Designing a minibinder against E. coli QuuD

The target is QuuD, a prophage homolog of antitermination protein Q from Escherichia coli. The site is mostly helical, with aromatic and aliphatic side chains alongside charged ones and a short polar loop.

Target sequence: MRDIQMVLERWGAWAANNHEDVTWSSIAAGFKGLITSKVKSRPQCCDDDAMIICGCMARLKKNNSDLHDLLVDYYVVGMTFMSLAGKHCCSDGYIGKRLQKAEGIIEGMLMALDIRLEMDIVVNNSN

The starting binder has 78 residues and three helices, and it cannot be placed on the target with confidence.

Starting sequence: SMADRFRQIRDEMRAIYFEGKRRGPAVVLPRLLRIAQRAARLTEEEEEEELEEEEEEEIERLKVEIYVWLIRLYFLFQ

Computed backbone of the complex, before any changes:
């Protein structure tokens, strides 16, 4: 059984710090002076795992952009349930239900394609 | 004020995001490149100014907001 929350936490940390294409590098460079280095780096997944999750996120965006945006706000941006509830004018419980739905969709994609992640090895080895 | 200038960047980034969401990300790429250049110059100017503590705190809050919009724009382009 995969810990999808741990997978998305590590992917989110990767996505927050890795914007590696030629066009985006020019844009990101303009903002590097605005953003102080983060006090503490969150554990990240490897690039190969991140690319797999990015593919799943792209599929989610096509089919349900609201859930895609929720995953970005929660796992990449790091918004709390309270902040998200305020943004969407709804309860924390509703945010939690929507988040669980989005997580389940990503996990379902990984399961349907029989995808194995390097992160799966890291989690299993911590046992 | 310096805070007003950062606020203008934050507001422009938000506008770029919503226009890009409506019309497609390629439409807003030139605006995004220009605001990135503006942000770089403003940050250099901020380093040369001596600011009140209250204004520095506001600017730091605005920088966090700008970073959030940058992340959202990144994912809009994906």
């Amino acid at each position: 059984m995969r810990d999808i929350q741990m997978v998305l936490e590590r992917w989110g940390a990767w996505a927050a710090n890795n914007h590696e294409d030629v066009t985006w590098s020019s844009i990101a460079a303009g903002f590097k002076g605005l953003i102080t280095s983060k006090v503490k780096s969150r554990p990240q997944c490897c690039d190969d795992d991140a690319m797999i999750i990015c593919g799943c996120m792209a599929r989610l965006k096509k089919n349900n952009s609201d859930l895609h945006d929720l995953l970005v706000d929660y796992y990449v941006v790091g918004m709390t349930f309270m902040s998200l509830a305020g943004k969407h004018c709804c309860s924390d419980g509703y945010i939690g239900k929507r988040l669980q739905k989005a997580e389940g969709i990503i996990e379902g994609m990984l399961m349907a394609l029989d995808i194995r992640l390097e992160m799966d090895i890291v989690v299993n080895n911590s046992n | 004020s310096m805070a007003d200038r950062f606020r203008q960047i934050r507001d422009e980034m938000r506008a770029i995001y919503f226009e890009g969401k409506r019309r497609g990300p390629a439409v807003v790429l030139p605006r995004l490149l220009r605001i990135a250049q503006r942000a770089a110059r403003l940050t250099e100017e901020e380093e040369e100014e001596e600011l009140e503590e209250e204004e520095e705190e506001e600017i730091e809050r605005l920088k966090v907001e700008i970073y959030v919009w940058l992340i959202r724009l990144y994912f809009l382009f994906q």

All structures and binding effects here are computed predictions, not laboratory measurements.

1. With F6D+L73E, the binder is predicted to hold the target less firmly than the starting design. Both mutations replace hydrophobic side chains with acids, in binder helices 1 and 3, which might destabilize the fold. Neither design docks convincingly, so contacts cannot explain the result. The starting design remains the current lead.

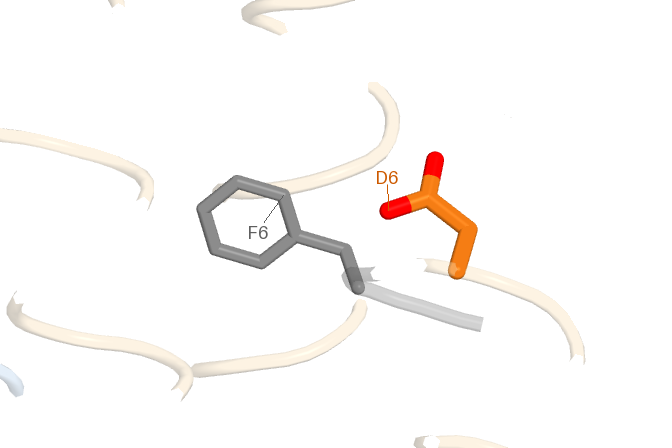
F6D, with the old binder overlaid on the new pose, the old side chain gray and the new one orange; target residues, blue in close-ups, are too distant to appear. Dashes in these pictures mark polar contacts in a single prediction; the text follows the consensus of the predictions, so the two can differ.

2. The L33K+V68N variant may well bind more tightly than the current lead, according to the prediction. A credible pose emerges, with binder K33 (helix 2) against target I27 and binder N68 (helix 3) against target V77. Lysine's long hydrocarbon stem can suit such a contact, but either mutation could be responsible. Both are kept.

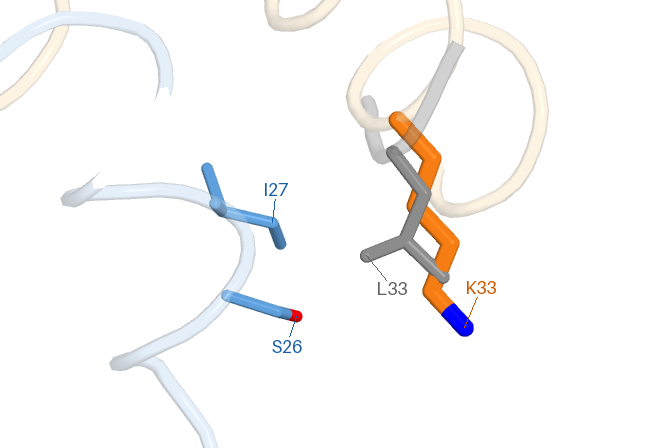
Binder mutation L33K with target S26 and I27.

3. As for K21R+N68D, the binder is predicted to bind about as well as before. Binder position 21 in helix 1 loses its salt bridge to target D69, while binder D68 still meets target V77. Elsewhere, binder Y67 gains target A16, binder F75 leaves target A15, and binder L76 loses its backbone hydrogen bond to target K61. The lead is unchanged.

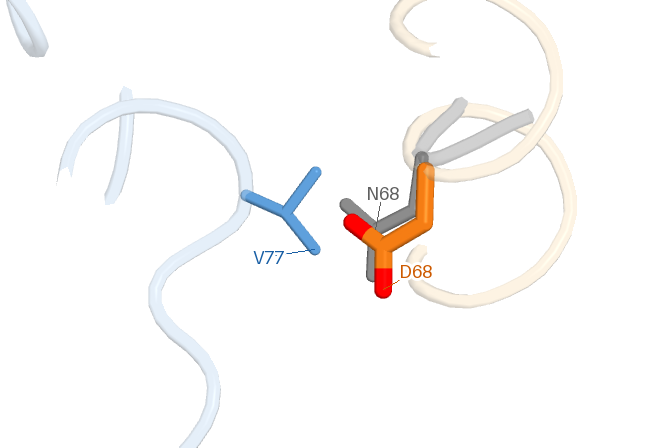
Binder mutation N68D with target V77.

4. The binder with A36G+Y67K is expected to bind more avidly than the current lead. In binder helix 2, A36 rests on target I27 and F31, whereas glycine only grazes target G30 and F31. In binder helix 3, K67 keeps tyrosine's contact with target I35 but not its hydrogen bond to the target A16 backbone. Binder L29 and L32 now reach target I27 and F31 respectively, suggesting that helix 2 settles differently. Both mutations carry forward.

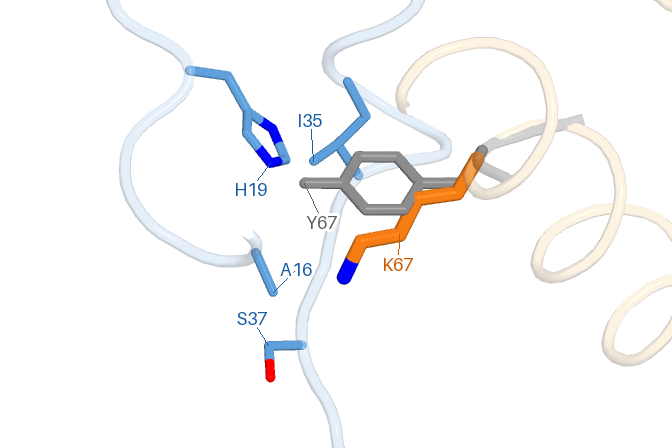
Binder mutation Y67K with target A16, H19, I35 and S37.

5. With K33T+N68I, the modelled binder holds the target less firmly. The shorter binder T33 hardly reaches target I27, while binder I68 stays on target V77. Binder Q78 loses its backbone hydrogen bond to target K61, and new contacts from binder L29 and L73 to target T23 and W24 apparently do not compensate. Neither mutation is kept.

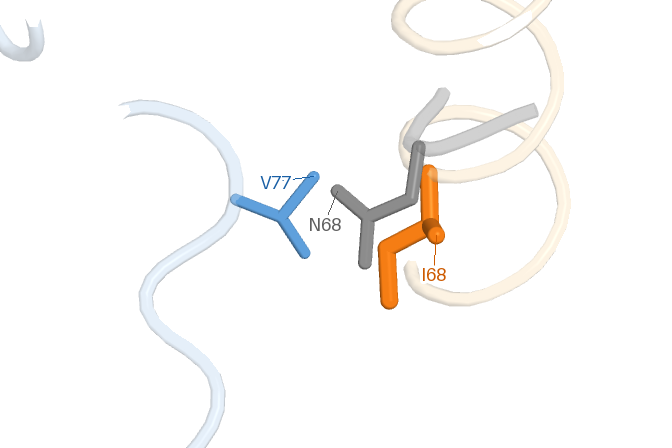
Binder mutation N68I with target V77.

6. The N68I+F75Y variant may well bind far less tightly than the current lead, by prediction. In the lead, binder N68 touches target V77, and binder F75 (helix 3) nestles among target W11, H68, V72 and V76, with a backbone hydrogen bond to target K61. The variant has no reliable placement. Tyrosine's hydroxyl may fit that largely nonpolar pocket poorly, although N68I could contribute. The lead stands.

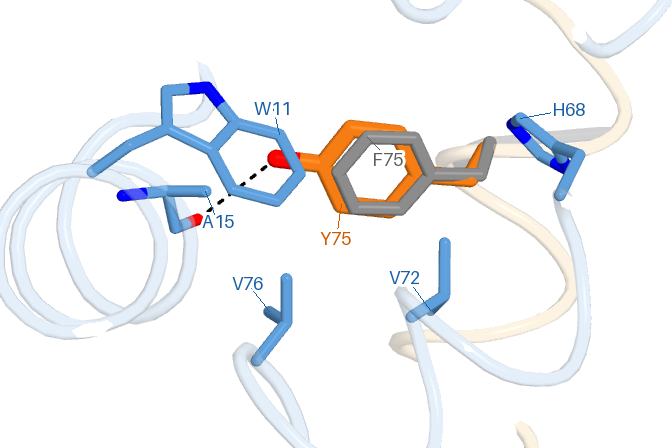
Binder mutation F75Y with target W11, A15, H68, V72 and V76.

7. As for L29R+T43M, the binder ends up with slightly better predicted binding. Both sit in binder helix 2. Arginine preserves leucine's contact with target I27. Threonine meets only target G33, whereas methionine also reaches target F31 and L34, plausibly because a longer, flexible side chain suits this greasy patch. Both join the lead.

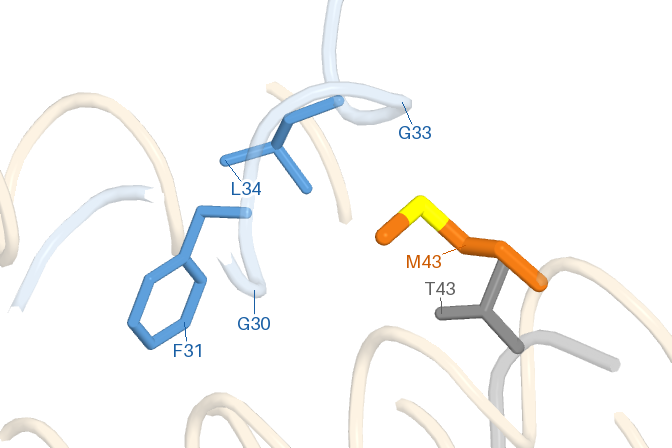
Binder mutation T43M with target G30, F31, G33 and L34.

8. The binder with E52D+L70K should, as modelled, bind more avidly than the current lead. Binder loop position 52 makes no lasting target contact either way. Binder K70 in helix 3 retains leucine's packing against target W24 and F31 and adds target H19, while binder I35 picks up target F31. Lysine probably suits this boundary, laying its stem along aromatic rings and its amine toward the polar loop. Both are kept.

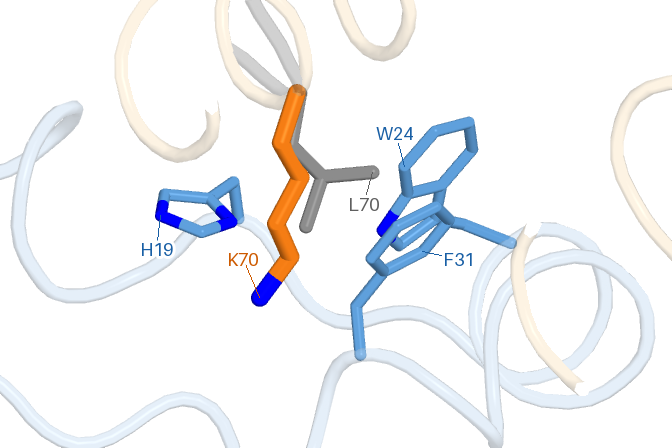
Binder mutation L70K with target H19, W24 and F31.

9. With M43T+F75D, the binder is predicted to hold the target far less firmly. In the lead, binder M43 lies against target G33 and L34, and binder F75 fills the pocket by target W11. The variant no longer docks convincingly. Earlier leads dock with threonine at binder position 43, so the likelier cause is trading a buried ring for a small, charged aspartate. Both are discarded.

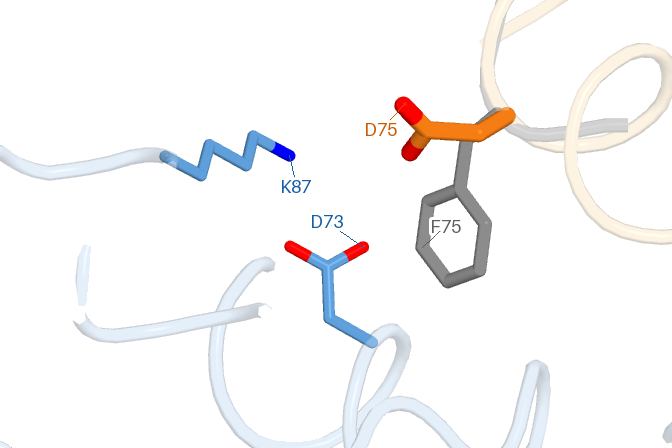
Binder mutation F75D with target D73 and K87, the old binder overlaid on the new pose.

10. The V64E+F77M variant may well bind slightly more tightly than the current lead in the computed complex. In binder helix 3, position 64 loses a glancing contact with target T36, and position 77 keeps target W24 but leaves target I27. Those losses do not explain a gain. The benefit may be indirect, since binder K67 now packs against target I35 again and binder K70 hydrogen bonds to target H19. Both mutations carry forward.

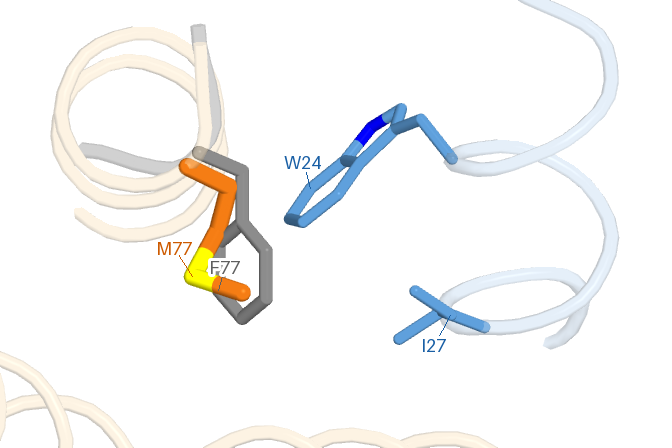
Binder mutation F77M with target W24 and I27.

11. As for G36F+M43V, predicted binding ends up about where it was. Binder F36 turns glycine's faint contacts into packing against target W24, I27 and A28. Binder V43 keeps target L34 and adds target F31, and binder K63 gains target I35. However, binder M13 and L32 lose target F31 and I27 respectively, and binder K70 loses its hydrogen bond to target H19. Gains and losses seem to cancel, and the lead stays.

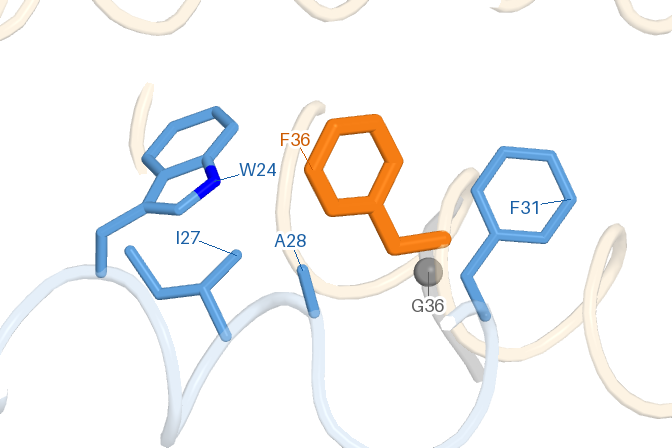
Binder mutation G36F with target W24, I27, A28 and F31.

12. The binder with F6Y+E48K is expected to bind about as avidly as the current lead. Neither position, in binder helices 1 and 2, steadily engages the target before or after. Binder A40 gains a backbone hydrogen bond with target G30, and binder M43 adds target F31 and K32. Perhaps offsetting this, binder K67 leaves target I35 and binder K70 loses its hydrogen bond to target H19. Neither mutation is adopted.

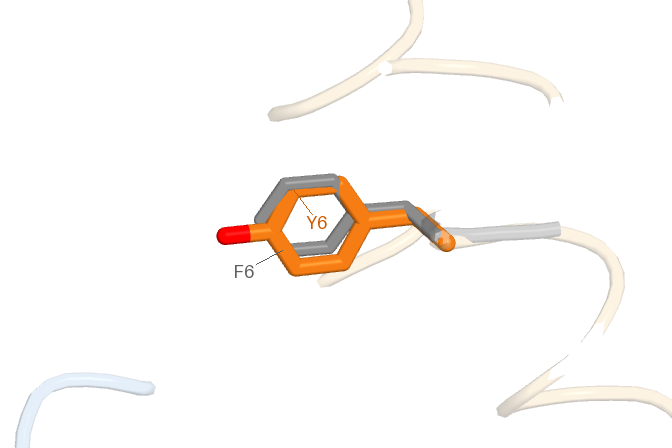
Binder mutation F6Y, with no target residue near enough to draw.

13. With K70I+I71Y, the modelled binder holds the target less firmly. Binder I70 keeps the hydrophobic packing but cannot make lysine's hydrogen bond to target H19 or salt bridge to target E20. Next door, binder Y71 retains target H19, V76 and V77 and adds target A16 and I35. Other shifts include a new salt bridge from binder E60 to target K38 and loss of binder Q78's hydrogen bond to target K61. The lost polar contacts may outweigh the gains. The lead is unchanged.

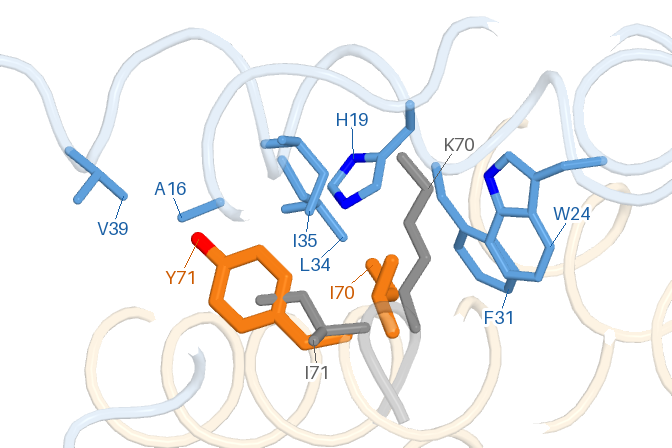
Binder mutations K70I+I71Y with target A16, H19, W24, F31, L34, I35 and V39.

14. The K63L+F75H variant is predicted to bind far less tightly than the current lead. Binder K63 in helix 3 leans on target L34 in the lead, and binder F75 occupies its pocket, but the variant cannot be placed reliably. Histidine is probably too polar to replace phenylalanine, though K63L may share the blame. Both are dropped.

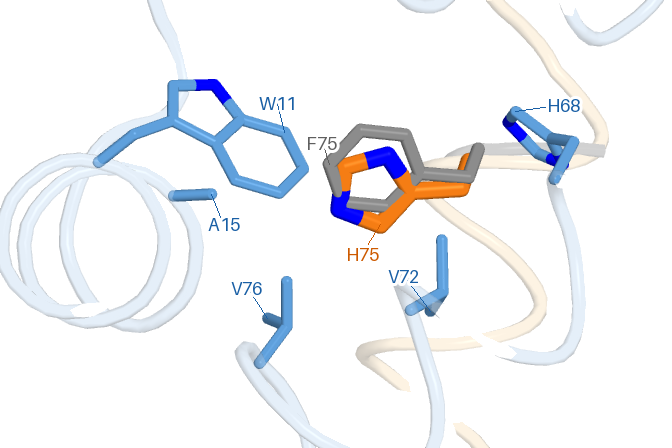
Binder mutation F75H with target W11, A15, H68, V72 and V76.

15. As for I16L+K67H, the binder ends up with worse predicted binding. Binder position 16 in helix 1 stays off the interface. Binder H67 only brushes target I35 and nearby residues, where lysine packs properly. Binder R29 and Y74 gain hydrogen bonds to the target backbone, but binder M43 leaves target L34 and binder K70 loses its hydrogen bond to target H19. A ring may fit here less well than a flexible chain. Neither mutation is kept.

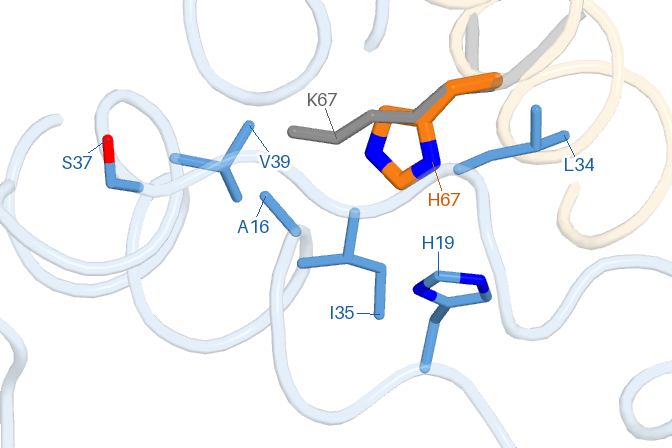
Binder mutation K67H with target A16, H19, L34, I35, S37 and V39.

The best design is variant 10, which carries L29R+L33K+A36G+T43M+E52D+V64E+Y67K+V68N+L70K+F77M. It is predicted to bind far better than the start, with moderate confidence in its interface.

Final sequence: SMADRFRQIRDEMRAIYFEGKRRGPAVVRPRLKRIGQRAARLMEEEEEEELDEEEEEEIERLKEEIKNWKIRLYFLMQ

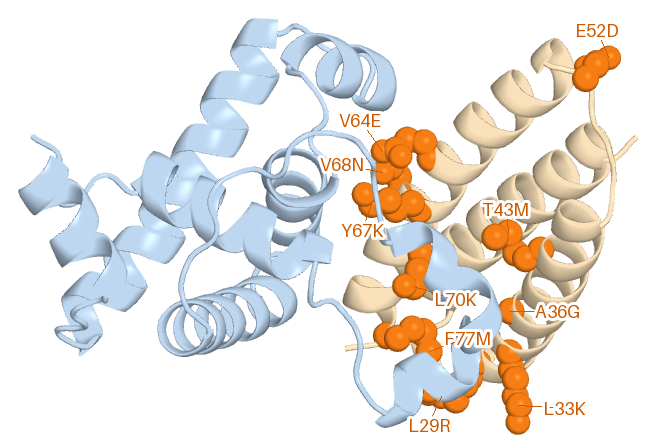
The final complex, with the target pale blue, the binder pale orange and side chains that differ from the start as orange spheres.

The predictions favor an interface carried by binder helix 3, although paired mutations make each residue's role an inference. Binder position 75 wants phenylalanine for the pocket of target W11, H68, V72 and V76. Binder position 70 favors lysine, which spans target W24 and F31 and the polar target residues H19 and E20. Binder K67 suits target I35, and binder N68 and I71 cover target V77. Salt bridges from binder K21 and R72 to target D69 and D73, plus hydrogen bonds from the binder's C-terminal backbone to target K61, add polar contacts. From binder helix 2, side chains with hydrocarbon reach, such as R29, L32 and M43, cover the patch around target I27 and L34.

Above all, the predictions argue against more polar replacements for binder F75. They also discourage variants that give up the binder's lysines at 67 and 70 or put isoleucine at 68, and they show no clear reward for added bulk at binder positions 36 or 71.